This binder was designed against the HEAT repeat protein from Catenibacillus scindens.

Target sequence: MSKLDKVQKVVHKGKVHELVKLTQDKEEEIRMAAVSGLGEVGGDDGFNALIALLESEDEEIKIAAVKALAIVNNDHAETHLRYLMEHDSNPKIQEAIRKSLSILSKSSH

Starting binder: MDEEDIRIIRALLRQMSPRERDRFFWVAADQLRRTNGLDERPEVLPLDEYSDSQLRRLVQSVRDDPAYGPLLARVSR

Modelled complex:
């Protein structure tokens, strides 16, 4: 079983704390899969983990968390993304946020 | 939410770092804007410049936000 297969098994079991540990894995592919997995698990714990990752020093982790928040079913995702957009001047982060906000606006009534 | 609840919330907000507190008010004010259909987010003020009525509205706007739920659960039901 590959390490990626293990990540997907952790996602299917909804083990948020194990996914959070995997966001610090040495392999970038595993880190990205773990962040995406937090969005797939969702719920309050998945949401809170993603909000914490918006403070990451790793640009790619931040972008992945921004993308994952677009698929989490939580009405509060938008305001946290707007906060980051106003307080992070990185153009790549700004662009990722615009895409996620566009997705979120289409899925809210 | 009564006067005692508001005193407890002010105490909790005072314990936050200035950065955490500014984030709380920014997020709550933006959520209040969204909820009320306003064009502009209310200005973020220092904690002591909010009236009890203003603070109640801000806290209410994020009562269901899991990022702030544990804080609010300790004060109200």
């Amino acid at each position: 079983m590959s390490k990626l297969d293990k990540v997907q098994k952790v996602v299917h079991k909804g083990k948020v704390h194990e996914l959070v540990k995997l966001t610090q894995d040495k392999e970038e592919e595993i880190r990205m899969a773990a962040v995406s997995g937090l969005g797939e698990v969702g719920g309050d714990d998945g949401f809170n983990a993603l909000i914490a990752l918006l403070e990451s020093e790793d640009e790619e982790i931040k972008i992945a968390a921004v993308k994952a928040l677009a698929i989490v079913n939580n009405d509060h995702a938008e305001t946290h993304l707007r906060y980051l957009m106003e307080h992070d001047s990185n153009p790549k982060i700004q662009e990722a946020i615009r895409k996620s906000l566009s997705i979120l606006s289409k899925s809210s009534h | 939410m009564d006067e005692e609840d508001i005193r407890i919330i002010r105490a909790l907000l005072r314990q936050m770092s200035p950065r955490e507190r500014d984030r709380f008010f920014w997020v709550a004010a933006d959520q209040l804007r969204r909820t009320n259909g306003l064009d502009e987010r209310p200005e973020v003020l220092p904690l002591d410049e909010y009236s009890d009525s203003q603070l109640r509205r801000l806290v209410q706007s994020v009562r269901d936000d899991p990022a702030y739920g544990p804080l609010l659960a300790r004060v109200s039901r």

All the structures and binding outcomes described here are computational predictions, not experimental results.

## Variant 1: P66G and A67T

The first variant made two neighboring changes, P66G and A67T, in the loop after the binder's third helix. The modelled interface deteriorated, so the starting binder remained the working design, the best version so far. Pro66 had packed on the target's Asp44 and Phe47, and Gly66 kept only a backbone hydrogen bond to target Asn48. Thr67 held the backbone bond Ala67 had made to Asn48 and added packing on target His80. Glycine has no side chain to fill the space proline left, which may explain the loss.

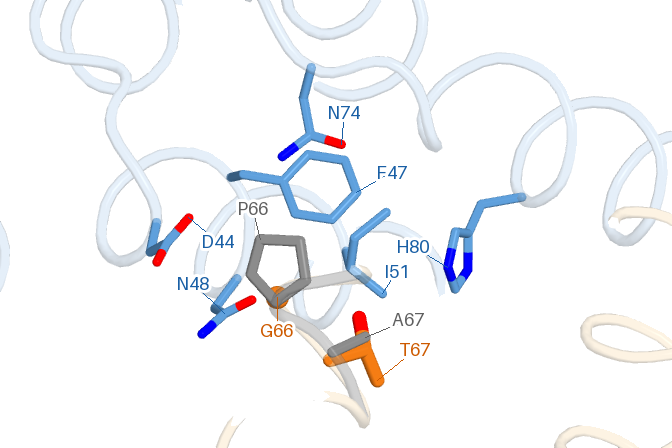
P66G and A67T beside target Asp44, Phe47, Asn48 and His80, with the old side chains gray, the new ones orange and the target's residues blue. Here and below, any dashes link polar atoms that lie close in one sampled model; the text follows the consensus of the predictions, so the two can differ.

## Variant 2: Q31N and D65V

Q31N, in the binder's second helix, was paired with D65V, in the same loop as Pro66. Computed binding went down sharply, and neither change was kept. In the working design, Gln31 packed on target His76, while Asp65 packed on target His76 and His80 and hydrogen-bonded to both, using its backbone for His76. The model gave no dependable placement for either new residue. Valine offers neither charge nor a polar group to the two histidines, a likely part of the problem.

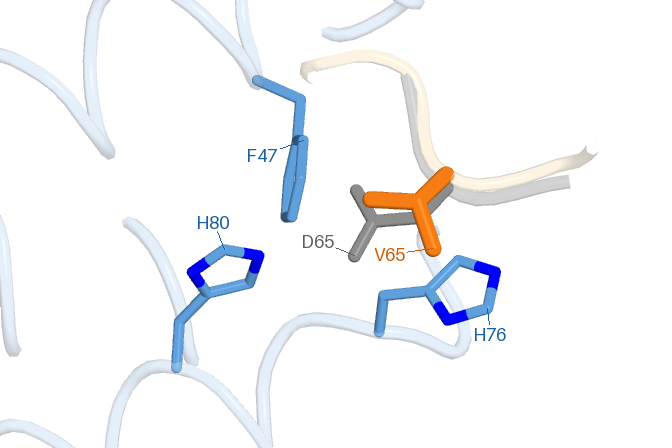
D65V near target Phe47, His76 and His80.

## Variant 3: W26H and A67Q

This variant combined W26H, in the second helix, with A67Q in the loop. It scored about level with the working design, which therefore stayed as it was. Trp26 had packed on target Arg82, Tyr83, Glu86 and His87 and hydrogen-bonded to Glu86; His26 packed on Tyr83 alone. Gln67 kept the backbone bond to target Asn48 and gained packing on His80, while the binder's Gln31 newly packed on Thr79. These gains may have offset what the smaller ring gave up.

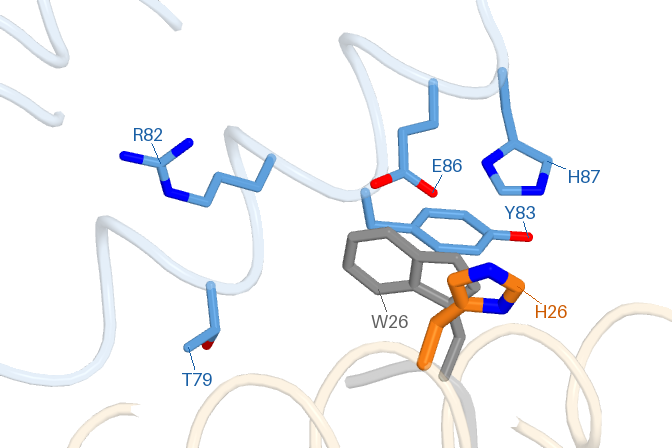
W26H beside target Thr79, Arg82, Tyr83, Glu86 and His87.

## Variant 4: D64E and D65N

Two adjacent loop residues were altered here, D64E and D65N. The pair was computed to be strongly unfavorable and was dropped. Asp64 had only grazed target His76, whereas Asp65 had contacted both His76 and His80. The predicted positions of the new side chains were too uncertain to interpret. D64E preserves the negative charge and D65N removes it, so the missing charge beside two histidines is a plausible cause, though the changes were not tested apart.

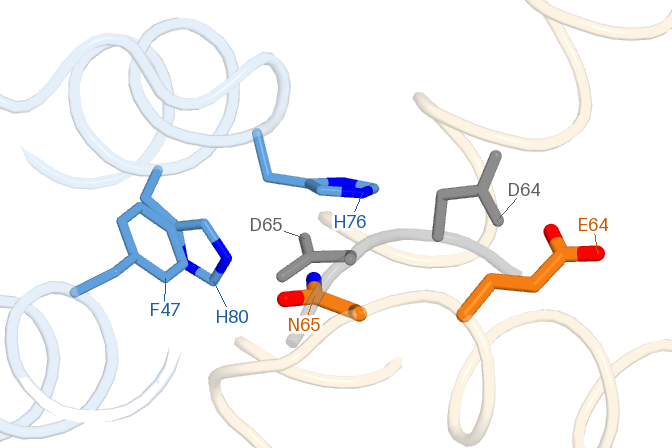
D64E and D65N near target Phe47, His76 and His80.

## Variant 5: D22E and V27I

D22E and V27I both fall in the binder's second helix. Together they were predicted to boost binding, and both were carried into the working design. Position 22 had no steady contact with the target before or after. Ile27 packed on target Thr79, His80 and Tyr83, exactly the residues Val27 had touched. The contacts therefore do not account for the gain, but isoleucine is slightly larger than valine and may fill the same greasy spot more completely.

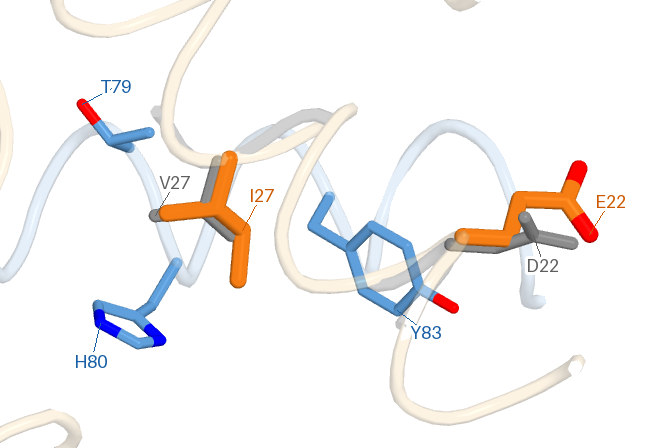
D22E and V27I, with target Thr79, His80 and Tyr83.

## Variant 6: D65H and A67H

Two histidines entered the loop through D65H and A67H. The modelled interface deteriorated badly, and the working design kept Asp65 and Ala67. His65 reproduced every listed contact of Asp65 with target His76 and His80. The visible damage lay next door: His67 merely brushed target Asn48, and the backbone bonds from positions 66 and 67 to that residue disappeared, though Pro66 picked up packing on target Asn74. Replacing an acid with histidine beside two target histidines may also have hurt.

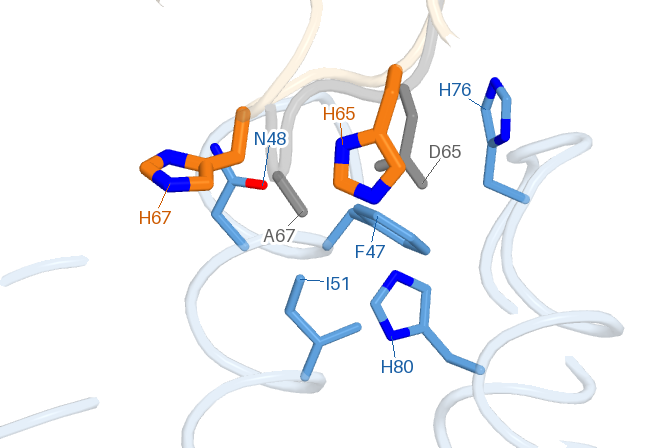
D65H and A67H around target Phe47, Asn48, His76 and His80.

## Variant 7: F25L and W26F

Next came F25L and W26F, side by side in the second helix. The variant scored above the working design and replaced it, adding these changes to D22E and V27I. Residue 25 had no steady target contact either way. Phe26 still packed on target Arg82, Tyr83 and Glu86, but Trp26's packing on His87 and hydrogen bond to Glu86 were gone. So were a salt bridge from the binder's Asp30 to Arg82 and a hydrogen bond from Gln31 to Thr79, though Gln31 now packed on Thr79. The contact changes do not explain the improvement; they show only that a smaller aromatic ring can serve here.

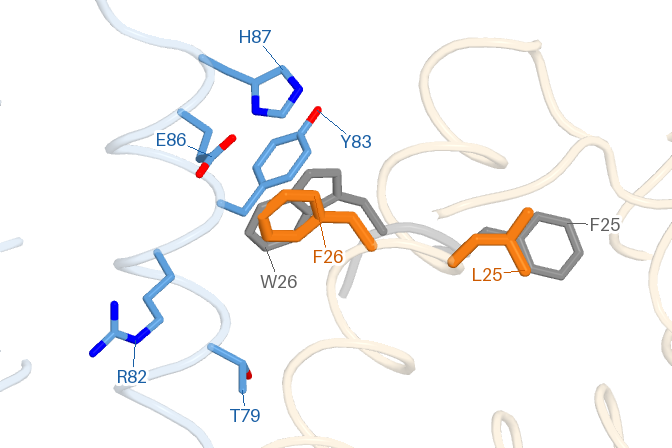
F25L and W26F beside target Arg82, Tyr83, Glu86 and His87.

## Variant 8: I27V and D65Q

I27V restored the original valine in the second helix, and D65Q altered the loop. Computed binding fell steeply, leaving the working design untouched. Val27 no longer packed on target Tyr83. Gln65 still hydrogen-bonded to His76 and His80 but lost its packing on His80, and the binder's Arg34 lost contacts with target Asp75 and Glu78. New polar contacts from Arg19 and Asp30 did not compensate. Glutamine can form hydrogen bonds but carries no charge, which may make it a poor stand-in for aspartate, though I27V could share the blame.

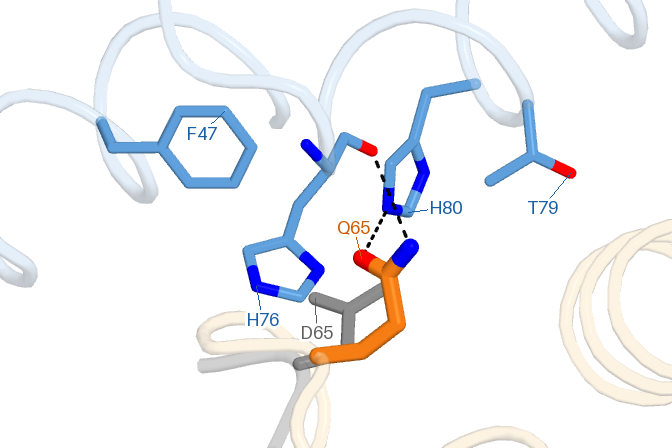
D65Q near target Phe47, His76, Thr79 and His80.

## Variant 9: F26S and P66A

F26S changed the second helix and P66A the loop. The combination was predicted to diminish binding greatly, so neither change was retained. Ser26 packed only on target Tyr83, losing Arg82 and Glu86. Ala66 still packed on Asp44 and Phe47, but the backbone bonds to Asn48 from positions 66 and 67 vanished. New hydrogen bonds from the binder's Asp30 to Thr79 and Gln31 to His76 were not enough. Serine is small and polar, probably a weak substitute for an aromatic ring, although P66A may have contributed.

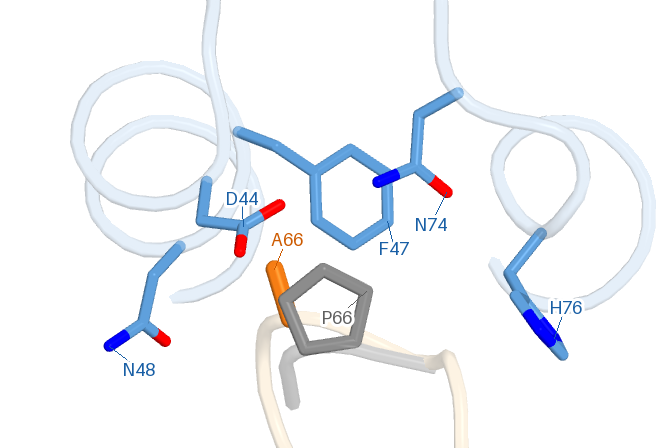
P66A beside target Asp44, Phe47, Asn48 and His76.

## Variant 10: R19N and V62L

R19N lies in the second helix and V62L in the third. This variant scored below the working design, which did not change. Both positions were marginal: Arg19 and Asn19 each only skimmed target Tyr83, and Val62's slight touch on His76 was lost with leucine. Contacts this thin do not explain the result. One possibility is the lost positive charge at position 19, since Arg19 had formed a salt bridge with target Glu55 in the starting model.

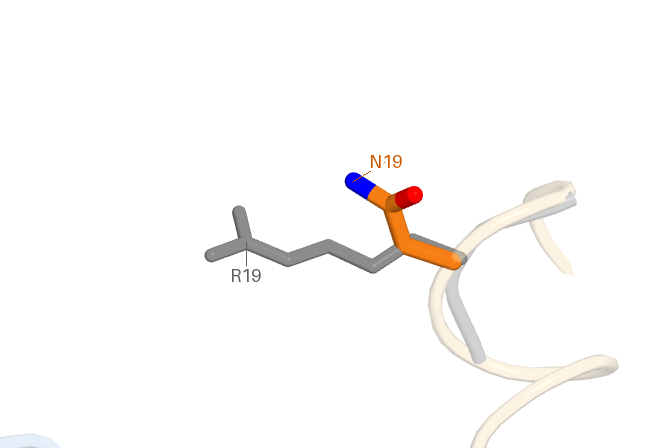
R19N on the binder, with no target residue close enough to be drawn.

## Variant 11: I27V and D65Y

I27V appeared again, now alongside D65Y. The outcome was computed to be highly unfavorable, and Ile27 and Asp65 stayed in place. Ile27 had packed on target Thr79, His80 and Tyr83, and Asp65 on His76 and His80. Neither replacement could be positioned with confidence, so their contacts cannot be compared. Tyrosine is much bulkier than aspartate and lacks its charge, either of which could upset this site, but the simultaneous loss of Ile27 prevents a clean assignment.

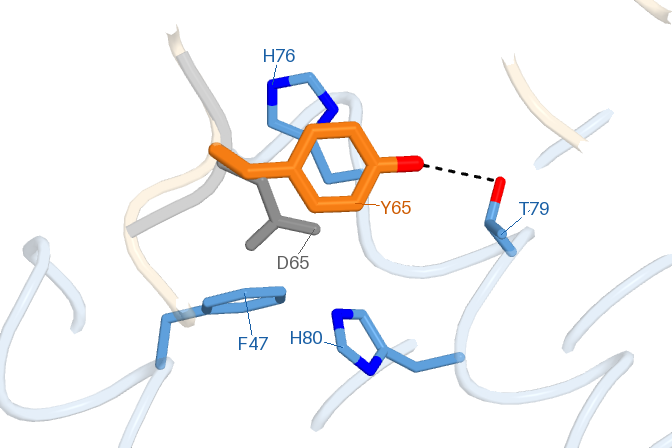
D65Y near target Phe47, His76, Thr79 and His80.

## Variant 12: D30S and R34H

Both changes here, D30S and R34H, were in the second helix. The modelled interface deteriorated, and the working design held. Ser30 packed on target Thr79 just as Asp30 had. Arg34 had made a salt bridge with target Glu78, packed on it and hydrogen-bonded to the backbone of Asp75; His34 scarcely reached Glu78. Histidine is shorter and less reliably charged than arginine, a probable reason for the loss. Arg33 also moved out of its close approach to target Arg82, a relief from like charges that did not rescue the variant.

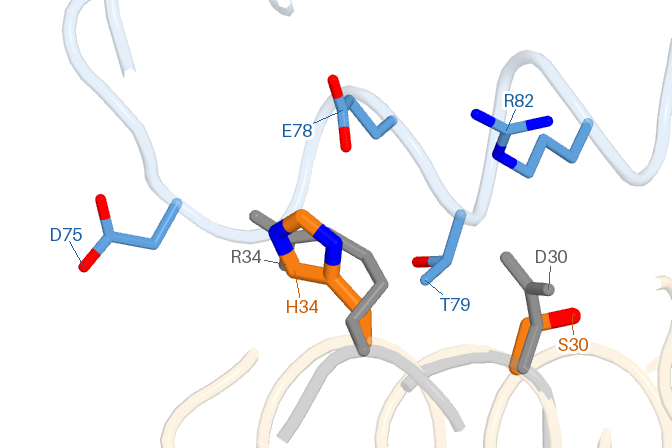
D30S and R34H beside target Asp75, Glu78, Thr79 and Arg82.

## Variant 13: Q31W and D65H

Q31W put a large aromatic residue in the second helix, while D65H returned in the loop. Computed binding went down, and both changes were set aside. Trp31 packed on target Asp75 and His76 but not Thr79. His65 kept its hydrogen bond to His80 yet lost packing there and the backbone bond to His76. Arg19 regained a salt bridge with Glu55 and Asp30 a hydrogen bond to Thr79, without restoring the score. The missing negative charge at position 65 may again have mattered.

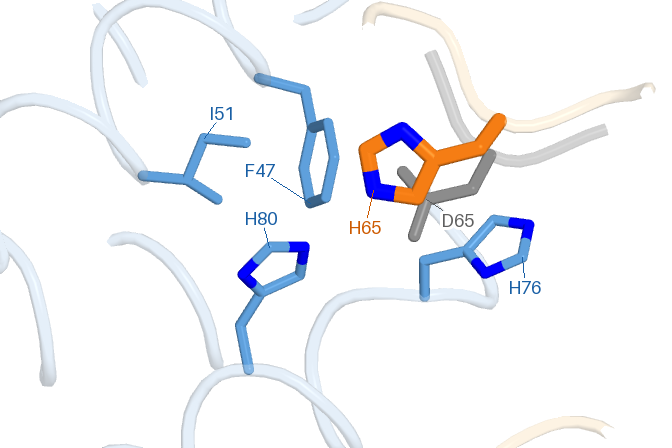
D65H near target Phe47, His76 and His80.

## Variant 14: F26M and R33H

F26M and R33H both altered the second helix. The variant scored far below the working design and was not adopted. Phe26 had packed on target Arg82, Tyr83 and Glu86, and Arg33 had sat close to the like-charged Arg82. The model could not place the replacements reliably. Methionine is greasy but not aromatic, so losing the flat ring may have contributed; the effect of R33H cannot be separated from it.

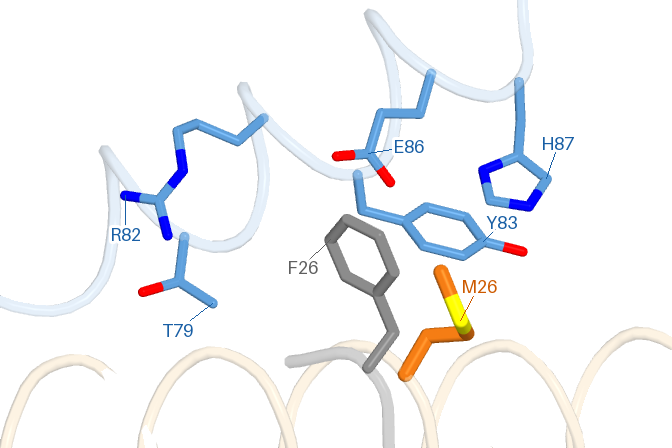
F26M beside target Arg82, Tyr83, Glu86 and His87.

## Variant 15: Q31E and S61A

Q31E, in the second helix, was joined by S61A, in the third. The modelled interface improved, and both changes entered the working design. Glu31 kept Gln31's packing on target His76 and Thr79 and added a hydrogen bond to His76. Residue 61 made only a faint contact with His76 throughout. Elsewhere, Asp30 formed a salt bridge with target Arg82 and Arg33 packed on it, while Arg34 lost its salt bridge with Glu78 but packed on Asp75. A negative charge probably suits the histidine, though S61A was not tested separately.

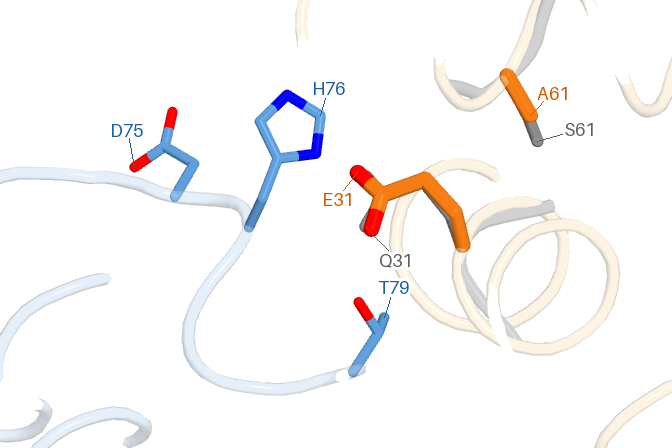
Q31E and S61A near target Asp75, His76 and Thr79.

## Variant 16: D65L and P66Q

D65L and P66Q replaced two loop neighbors at once. Binding was predicted to diminish severely, so the working design retained Asp65 and Pro66. Asp65 had packed on target His76 and His80 and hydrogen-bonded to His80, while Pro66 had packed on Asp44 and Phe47 with a backbone bond to Asn48. No trustworthy arrangement emerged for the new pair. Leucine cannot replace aspartate's charge or polarity, a likely contributor, but P66Q could be equally important.

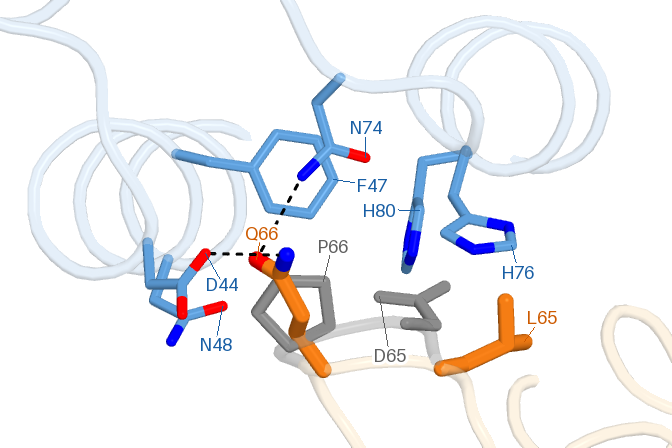
D65L and P66Q around target Asp44, Phe47, His76 and His80.

## Variant 17: F26Y and P66L

F26Y changed the second helix and P66L the loop. Together they were computed to be very unfavorable, and the working design stood. There, Phe26 packed on target Arg82, Tyr83, Glu86 and His87, and Pro66 on Asp44 and Phe47. The modelled placement of Tyr26 and Leu66 was too unsure to read. Tyrosine keeps the ring but adds a polar hydroxyl, and leucine has a different shape from proline; either could be at fault.

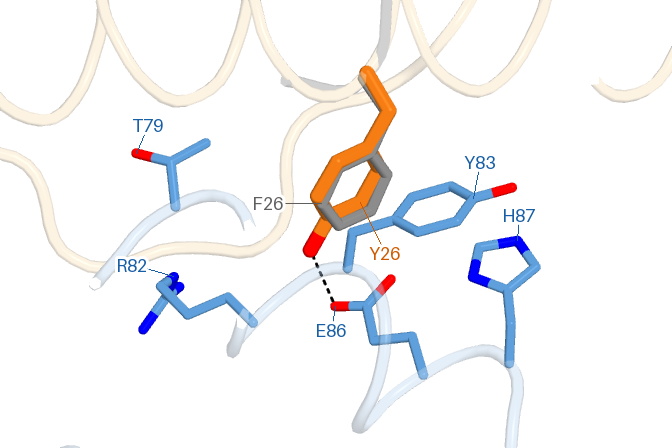
F26Y beside target Arg82, Tyr83, Glu86 and His87.

## The overall best

The best design overall was the one reached with Q31E and S61A. It also carries D22E, F25L, W26F and V27I, and is predicted to bind far better than the starting binder.

Best binder: MDEEDIRIIRALLRQMSPRERERFLFIAADELRRTNGLDERPEVLPLDEYSDSQLRRLVQAVRDDPAYGPLLARVSR

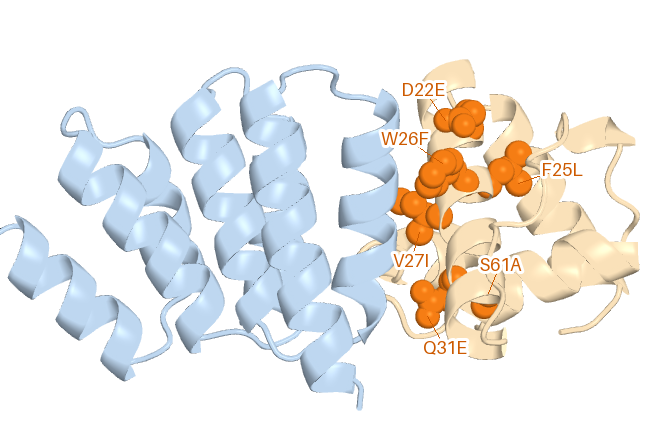
The whole final complex, with the target pale blue, the binder pale orange and the side chains that differ from the start shown as orange spheres.

## What this target wants from a binder

The predictions favor a second helix that sets greasy side chains against the target's Arg82, Tyr83 and His87, flanked by charged ones. At position 26, phenylalanine did best; histidine was tolerated in place of the original tryptophan, while serine, methionine and tyrosine appeared only in much poorer variants, each with a second change. Isoleucine is favored at 27, though it arrived with D22E, and both returns to valine coincided with changes at Asp65.

Charge should match the surroundings. Glutamate at 31 seems to suit target His76, and arginine at 34 the acidic Asp75 and Glu78. In the final model, Asp30 pairs with target Arg82 and Arg33 with Glu78, though Arg33 also lies near the like-charged Arg82.

In the loop, Asp65 is the residue to keep. Valine, asparagine, histidine, glutamine, tyrosine and leucine all accompanied predicted losses, most of them large, although always with a partner change. Pro66 also looks worth keeping for its contacts with Asp44, Phe47 and Asn48, with the same caution. Position 67 may be more forgiving: glutamine was tolerated beside W26H, but histidine came with a lost backbone bond to Asn48. Above all, the predictions advise against removing the acid beside His76 and His80, or trading the ring at 26 for a small polar side chain.